A tryptophan in a loop marked the binding site on the target, a DUF6265 domain-containing protein from Parvularcula marina. Beside it ran strands bearing hydrophobic and acidic side chains. The partner was a 65-residue minibinder. Every structure and every verdict on binding here came from computation, and none from measurement.

Target sequence: MGAGAMLMSSAFAQNKSTEWSLDELAWLEGCWEGPAFDGFAKECWVTGPGGHMTGLLQLEEEGKIVFTEIFHLADFEEGPSLRVKHFNADMTSWEEKDGFHAFKLQRTEPGLGVFSGLTLRLEEDGRQTIELVLTNNEGERWTEAIVYERVSGPAK

Starting binder: MLIYSMDKKGYYVELYRESDGILNLRVRDKDDPSRSGEIDFEESEFLPIQFFRAIRGLIEDIKKQ

Predicted complex (target, then binder):
């Protein structure tokens, strides 16, 4: 598309931030699992156009679904972020129709994504560490870690 | 509006969405519902890990009643 390519080149300045690149989070693709909170989580990601990644989480405790989450990780109009909505096992949602939670992407490195309130890290042994920053009503801050193992394919 | 509920180790846990952007988490003893506790969150700042930690804290508070 000659005219379309020219317009895209002239109309869209490449965001050349040295702080982040969604391609550095492509390692999320596939399925992961491990203990999380008071239960066990399974989390899967697929890749889409433009570095957009979509994921889901299933959290179970004592054989019951506690909740599920749907994720979108993308460079949205307001900037790059990880968006999350929560659902009960009966498909009713926690958030309103247009509501979601978001963690703004601040920085990436190979195997590392730093967001407002959480960090995703690919470890040398292939596990994933998710660090969550928490604050209580008294202003105290601390970090919790969730460690996932990658789920092997059918033969594994 | 009640948006979530669960049974957690003998405690009934409920999460309500209020009309003013507040989520209200309530925990009560299933065997003695008068033993209860609650806490509010700003919906815009809510994270699941805070939810689970608050449940543990409320259960500890109920045990002291």
């Amino acid at each position: 598309m000659g005219a379309g390519a020219m317009l895209m080149s002239s109309a869209f300045a490449q965001n050349k931030s040295t702080e982040w690149s969604l391609d550095e989070l492509a390692w999320l693709e596939g399925c992961w699992e491990g203990p999380a909170f008071d239960g066990f989580a399974k989390e899967c990601w697929v890749t889409g156009p433009g570095g957009h990644m979509t994921g889901l989480l299933q959290l179970e405790e004592e054989g019951k679904i506690v909740f599920t989450e749907i994720f979108h990780l993308a460079d949205f109009e307001e900037g790059p972020s990880l968006r999350v909505k929560h659902f009960n096992a009966d498909m009713t949602s926690w958030e309103e129709k247009d509501g979601f939670h978001a963690f703004k992407l601040q920085r990436t490195e190979p195997g590392l994504g730093v967001f407002s309130g959480l960090t995703l890290r690919l470890e040398e042994d292939g596990r994933q560490t998710i660090e969550l920053v928490l604050t209580n009503n008294e202003g105290e801050r601390w970090t919790e870690a969730i460690v996932y193992e990658r789920v092997s394919g059918p033969a594994k | 509006m009640l948006i979530y509920s669960m049974d957690k180790k003998g405690y009934y846990v409920e999460l309500y969405r209020e009309s003013d952007g507040i989520l209200n988490l309530r925990v009560r003893d299933k065997d003695d519902p008068s033993r209860s506790g609650e806490i509010d969150f700003e919906e815009s700042e809510f994270l699941p890990i805070q939810f689970f930690r608050a449940i543990r804290g409320l259960i500890e508070d109920i045990k002291k009643q």

At the start, binder I3, Y4, L15, F46 and F51 gathered around that tryptophan, target W94. The binder's helix set I49 and F52 against hydrophobic patches on either side of target F37. Binder K8, R17, R53 and R56 formed salt bridges with target acids. A script chose mutations in the binder, and each candidate was compared with its parent, the best design up to that point.

The first candidate, I39L, likely left complex formation unaffected. Isoleucine on the binder's fourth strand only grazed target N137, and its isomer leucine did the same. The starting design remained the parent.

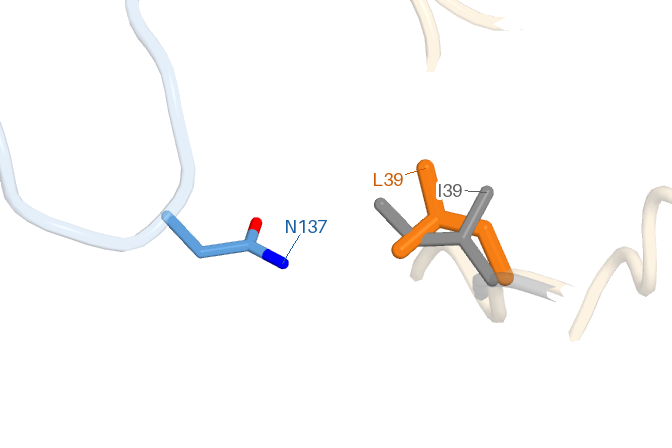
I39L beside target N137, with the old side chain in gray, the new one in orange and target residues in blue. Only one of the repeated predictions is pictured each time, with dashes for its possible hydrogen bonds; some don't hold up in repeat predictions, and the text doesn't count them.

The predicted effect of F46Y on binding was neutral. In a binder loop, phenylalanine had rested on target W94 and made a backbone hydrogen bond to target H101. Tyrosine kept neither and just brushed target H86 and F103. Binder Q50 lost its hydrogen bond to the target T135 backbone, while binder I39 settled against target N137. The contacts did not explain why these losses cost so little. The mutation was not kept.

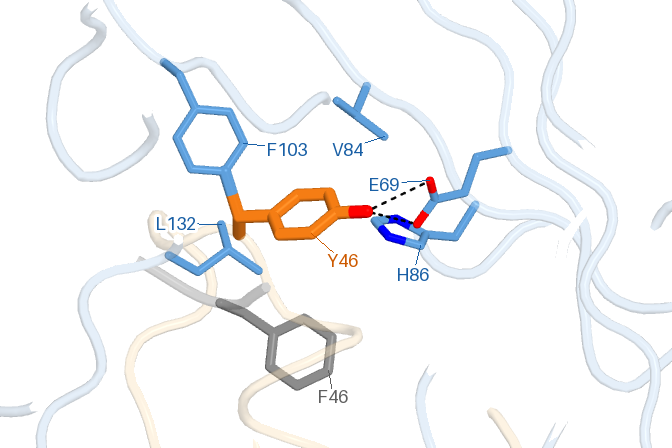
F46Y with target E69, V84, H86, F103 and L132, the old binder laid onto the new pose.

With F46W, L47E, F51H and R53F applied together, contact with the target was expected to weaken. No reliable pose emerged. Binder L47 had lain against target F103, F46 and F51 against target W94, and R53 had paired with target E144. Putting a charge and a polar ring into hydrophobic contacts may have hurt, but no single mutation could be blamed. The parent stayed.

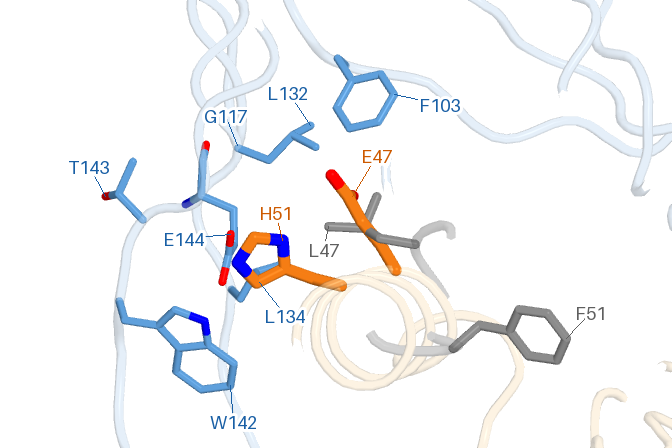
L47E and F51H with target residues including F103, L132, L134 and W142, the variant laid onto the earlier design's pose.

P48T likely made no real difference to complex formation. Proline at the start of the binder's helix had touched target H86. Threonine hydrogen-bonded to target E69 and H86 and met target F37 and F67. Elsewhere, binder R17 reached target E95 and binder F52 left target V66. The new bonds may only have repaid the cost of stripping water from polar groups. Proline was retained.

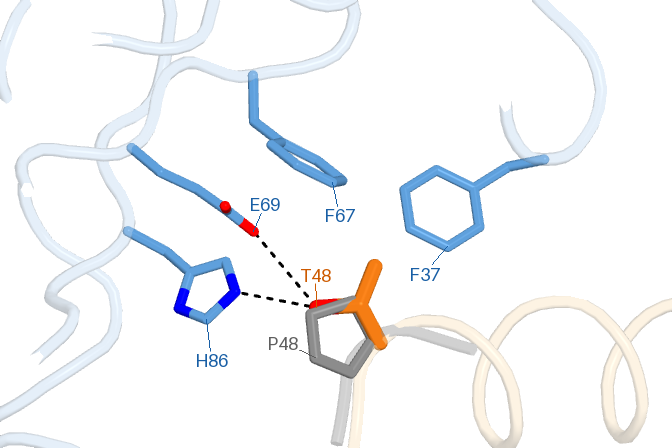
P48T among target F37, F67, E69 and H86.

The modelled effect of R17L, F46L, I49V and R56K on binding was detrimental. The complex could not be placed with confidence. Leucine could not reproduce binder R17's salt bridge to target E96 or its hydrogen bond to the target W94 backbone. F46L and I49V shrank hydrophobic side chains, while R56K kept the charge that had faced target D38. Any of these might have contributed, and all were dropped.

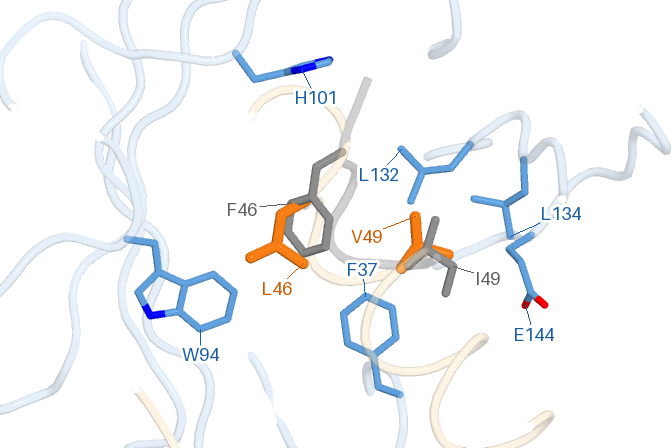
I49V and F46L with target F37, W94, H101, L132, L134 and E144.

When M6H, R17Y and P48F were applied, the predicted association weakened. The pose was uncertain. Binder M6 had only skimmed target E61 and V66, but R17Y removed the charge facing target E96, and P48F put a bulky ring next to target H86. Lost pairing or crowding was plausible, though neither was tested alone. The parent was unchanged.

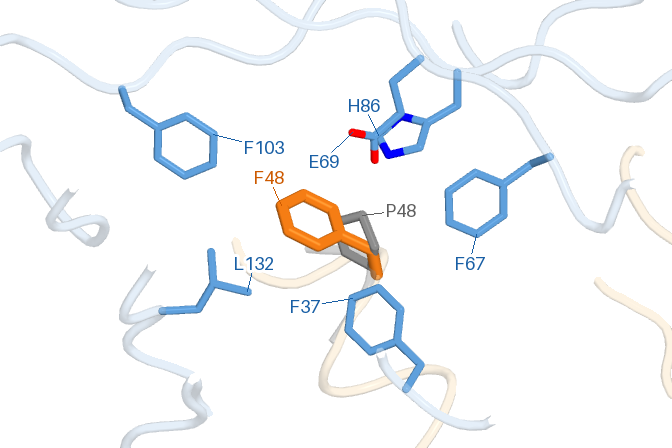
P48F with target F37, F67, E69, H86, F103 and L132.

Y4H with F52Y likely favored complex formation. On the binder's first strand, histidine stayed against target V66 and W94 but traded tyrosine's hydrogen bond to the V66 backbone for one to target N88. In the helix, Y52 kept target F37 and L59, exchanged V66 and F67 for D38, and hydrogen-bonded to target E61. A hydroxyl-tipped ring seemed suited to this boundary between hydrophobic and acidic surface, although the two mutations could not be credited separately. Binder E43 also gained a backbone bond to target H101, while binder Q50 and F51 lost contacts with target T135 and W94, respectively. This candidate became the parent.

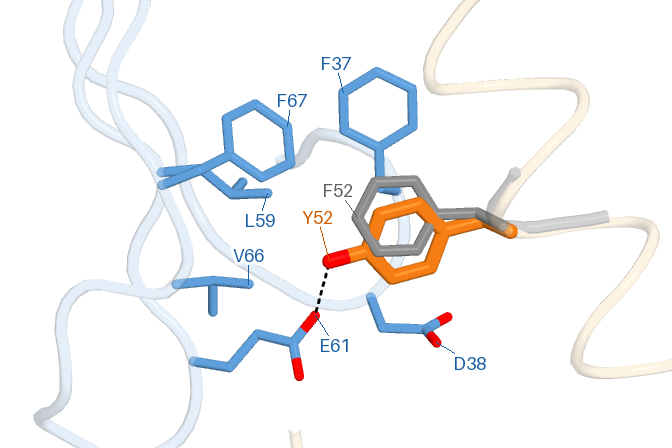
F52Y among target F37, D38, L59, E61, V66 and F67.

The computed effect of H4L, E43D and Y52T on binding was strongly detrimental. No dependable pose was found. Leucine had no side-chain group to bond with target N88, and threonine was probably too short to cover target F37 and L59 while reaching E61. E43D shortened a loop residue that had bonded through its backbone. Individual costs were unresolved, and none of the mutations was kept.

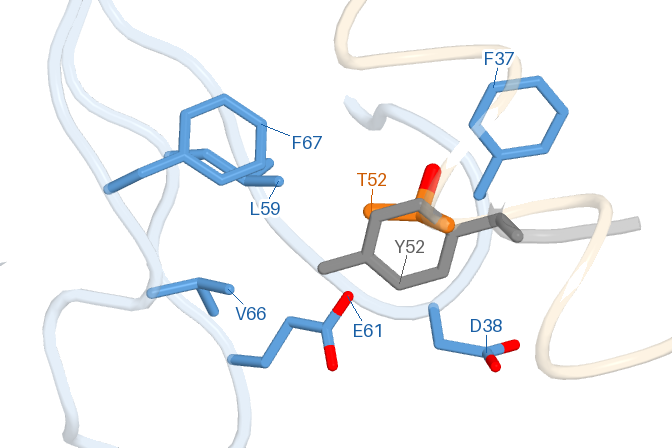
Y52T with target F37, D38, L59, E61, V66 and F67.

With M6L, predicted contact with the target persisted essentially unchanged. Both side chains leaned on target V66 from the binder's first strand, suggesting that either hydrophobic shape sufficed. Binder R17 slipped away from target E95. Methionine stayed.

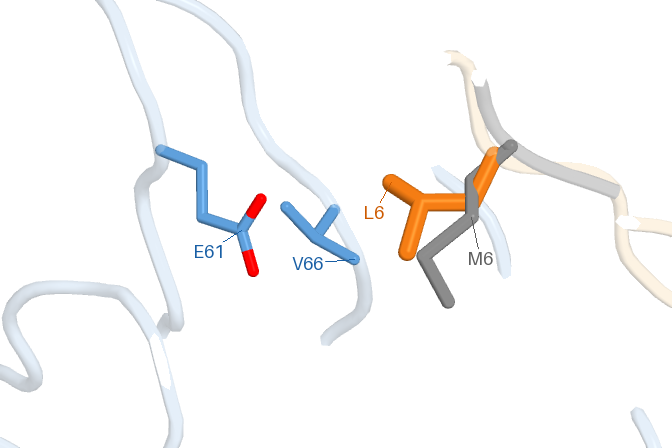
M6L near target E61 and V66.

R53W likely left complex formation about where it was. The helix arginine had lain against target W142 and formed a salt bridge with target E144. Tryptophan touched both, added target L134 and hydrogen-bonded to E144, while binder E43 lost its bond to target H101. Broader packing may have offset the missing charge. Arginine was retained.

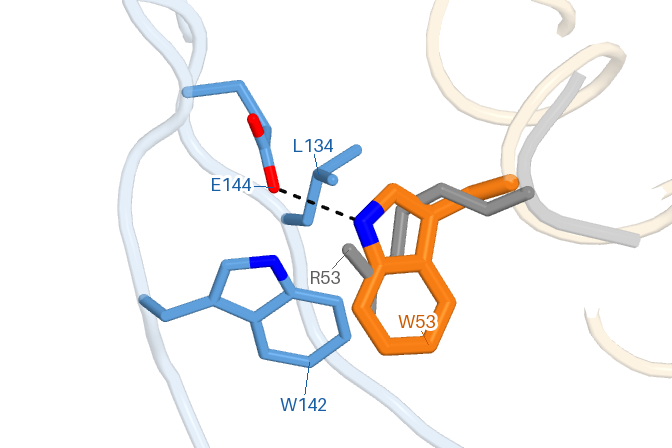
R53W against target L134, W142 and E144.

The predicted effect of E38S on binding was neutral. Neither side chain at this position on the binder's fourth strand made lasting contact with the target, which probably explained the indifference. The parent stood.

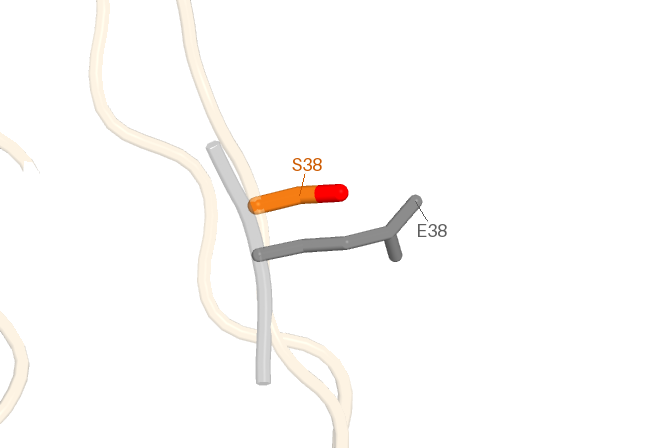
E38S, with no target residue close enough to be drawn.

When K8N, E43I, F46H and Y52F were applied, contact with the target was expected to weaken sharply. The model gave no trustworthy pose. K8N removed the charge that bridged target D38 and E61, and Y52F removed the hydroxyl bonded to E61, so that acidic patch plausibly lost its partners. However, F46H also made a contact with target W94 more polar, and E43I altered the loop near target H101. The set was discarded.

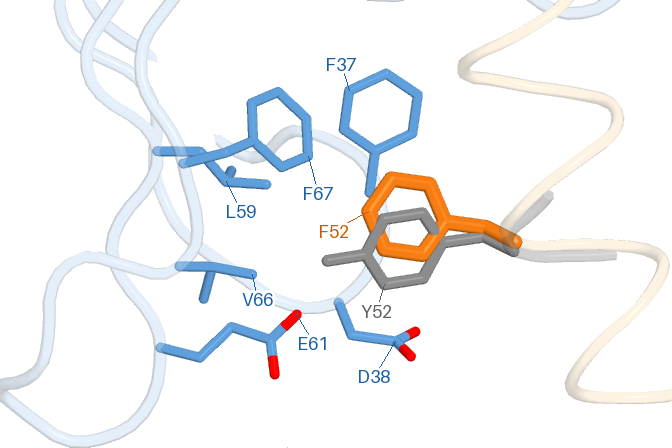
Y52F with target F37, D38, L59, E61, V66 and F67, the variant laid onto the earlier design's pose.

I49F likely promoted complex formation. From the binder's helix, phenylalanine preserved isoleucine's contacts with target F37, L132, L134 and E144 and extended to target I146. The larger ring appeared to fill this mostly hydrophobic patch more completely. Binder D40 gained a backbone bond to target N137, while binder E43 lost its bond to target H101 and binder R53 its salt bridge to target E144. The candidate became the parent.

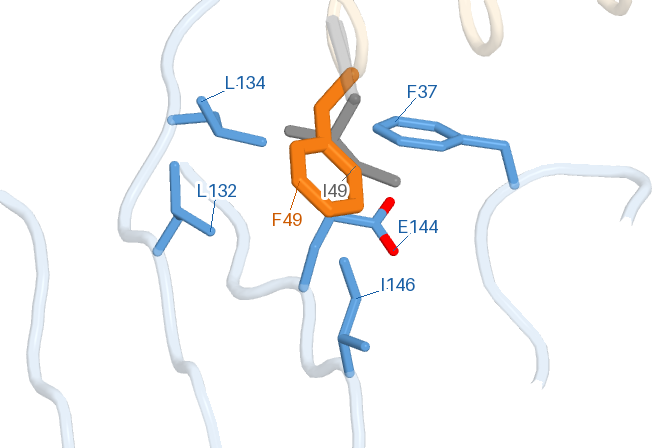
I49F among target F37, L132, L134, E144 and I146.

The modelled effect of Q50H on binding was favorable. Glutamine, next along the helix, had rested on target L134. Histidine held that contact, added target W142 and restored the hydrogen bond to the target T135 backbone seen in the starting design. A flat, polar ring could apparently pack and bond at once. H50 was carried forward.

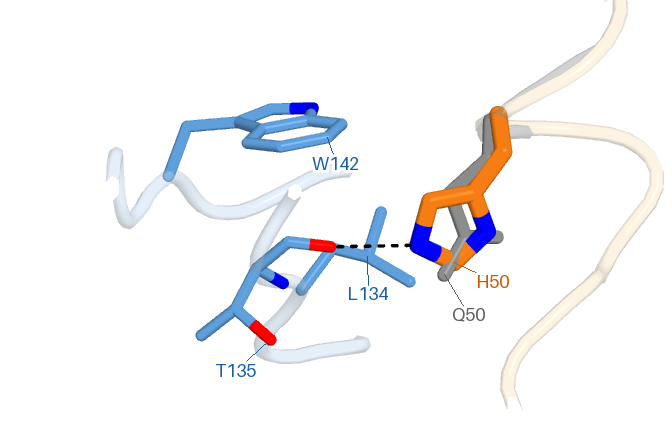
Q50H beside target L134, T135 and W142.

With K8T, R17K, E43Q and F49L applied, predicted binding fell steeply. The pose could not be established. K8T removed the charge facing target D38 and E61, and F49L took the ring out of the patch around target L132 and I146. R17K changed the group bonded to the target W94 backbone, whereas binder E43 had scarcely met the target. The losses at positions 8 and 49 were reasonable suspects, but the cause was not isolated. The parent was kept.

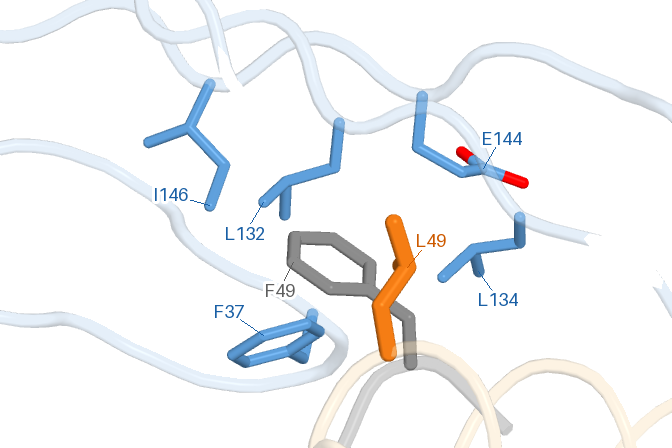
F49L with target F37, L132, L134, E144 and I146.

D20G, L25V, D40L and E45Q together likely favored complex formation. Binder positions 20, in a loop, and 25, on the third strand, had no persistent target contact before or after. L40 merely grazed target N137, where aspartate had made a backbone bond, and Q45 brushed target T135. Binder F51 regained target W94 as F46 lost it. These contacts did not explain the gain, though removing acidic residues may have eased repulsion from an acidic target. All four mutations entered the parent.

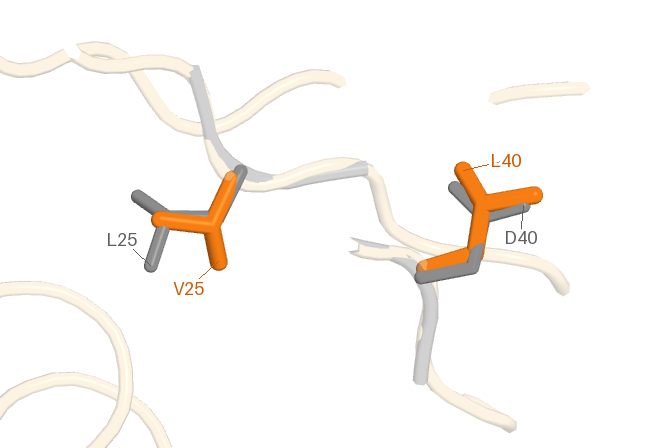
D40L and L25V, with no target residue close enough to be drawn.

The computed effect of H4K, E42P and F51L on binding was favorable. K4 kept histidine's contact with target W94 and hydrogen bond to target N88, and also bonded to the target V66 backbone, as a long, amine-tipped chain could. L51 met W94 as phenylalanine had, and P42 gave up a faint contact with target N137. Binder I39 and F41 closed on N137, binder M6 and L15 left target V66 and W94, and binder E43 came near the like-charged target E96. No mutation could be credited alone, and all three were kept.

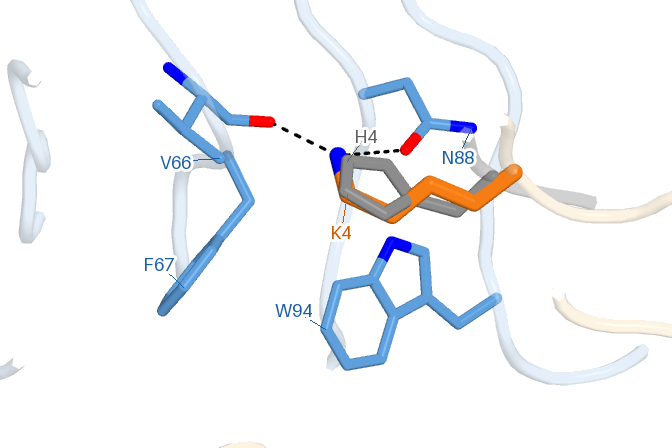
H4K with target V66, F67, N88 and W94.

That candidate was the best overall, with a confidently modelled interface and far better predicted binding than the start. It carried Y4K, D20G, L25V, D40L, E42P, E45Q, I49F, Q50H, F51L and F52Y.

Final binder: MLIKSMDKKGYYVELYRESGGILNVRVRDKDDPSRSGEILFPESQFLPFHLYRAIRGLIEDIKKQ

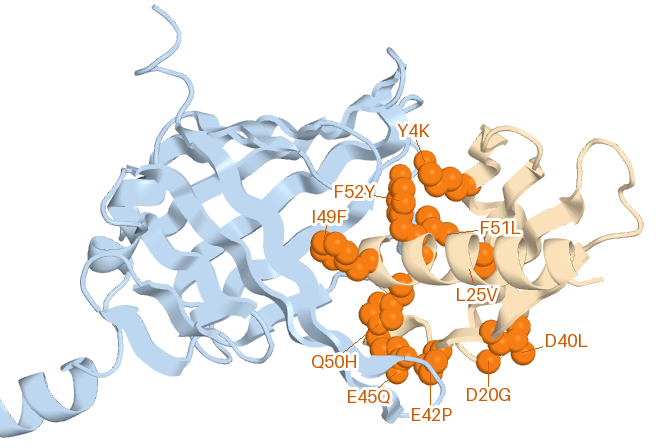
The final complex, with the target in pale blue, the binder in pale orange and side chains differing from the start as orange spheres.

The predictions favored a binder that surrounded target W94 with nonpolar surface, supplied in the final model by I3, F46, P48, L51 and the stem of K4. On the helix they favored phenylalanine at 49 for the patch from target F37 to I146, and histidine at 50 for target L134, T135 and W142. These were the only gains traced to single mutations. Combinations also supported tyrosine at 52 facing target F37 and E61, and a hydrogen-bonding side chain at 4 near target N88. Binder positions 6, 38, 39, 46, 48 and 53 each tolerated a lone substitution without predicted benefit. The changes to avoid, all inferred from grouped mutations, were removing the charge of K8 near target D38 and E61, replacing R17 beside target W94 and E96, shrinking positions 49 or 52, and putting an acid at 47 against target F103.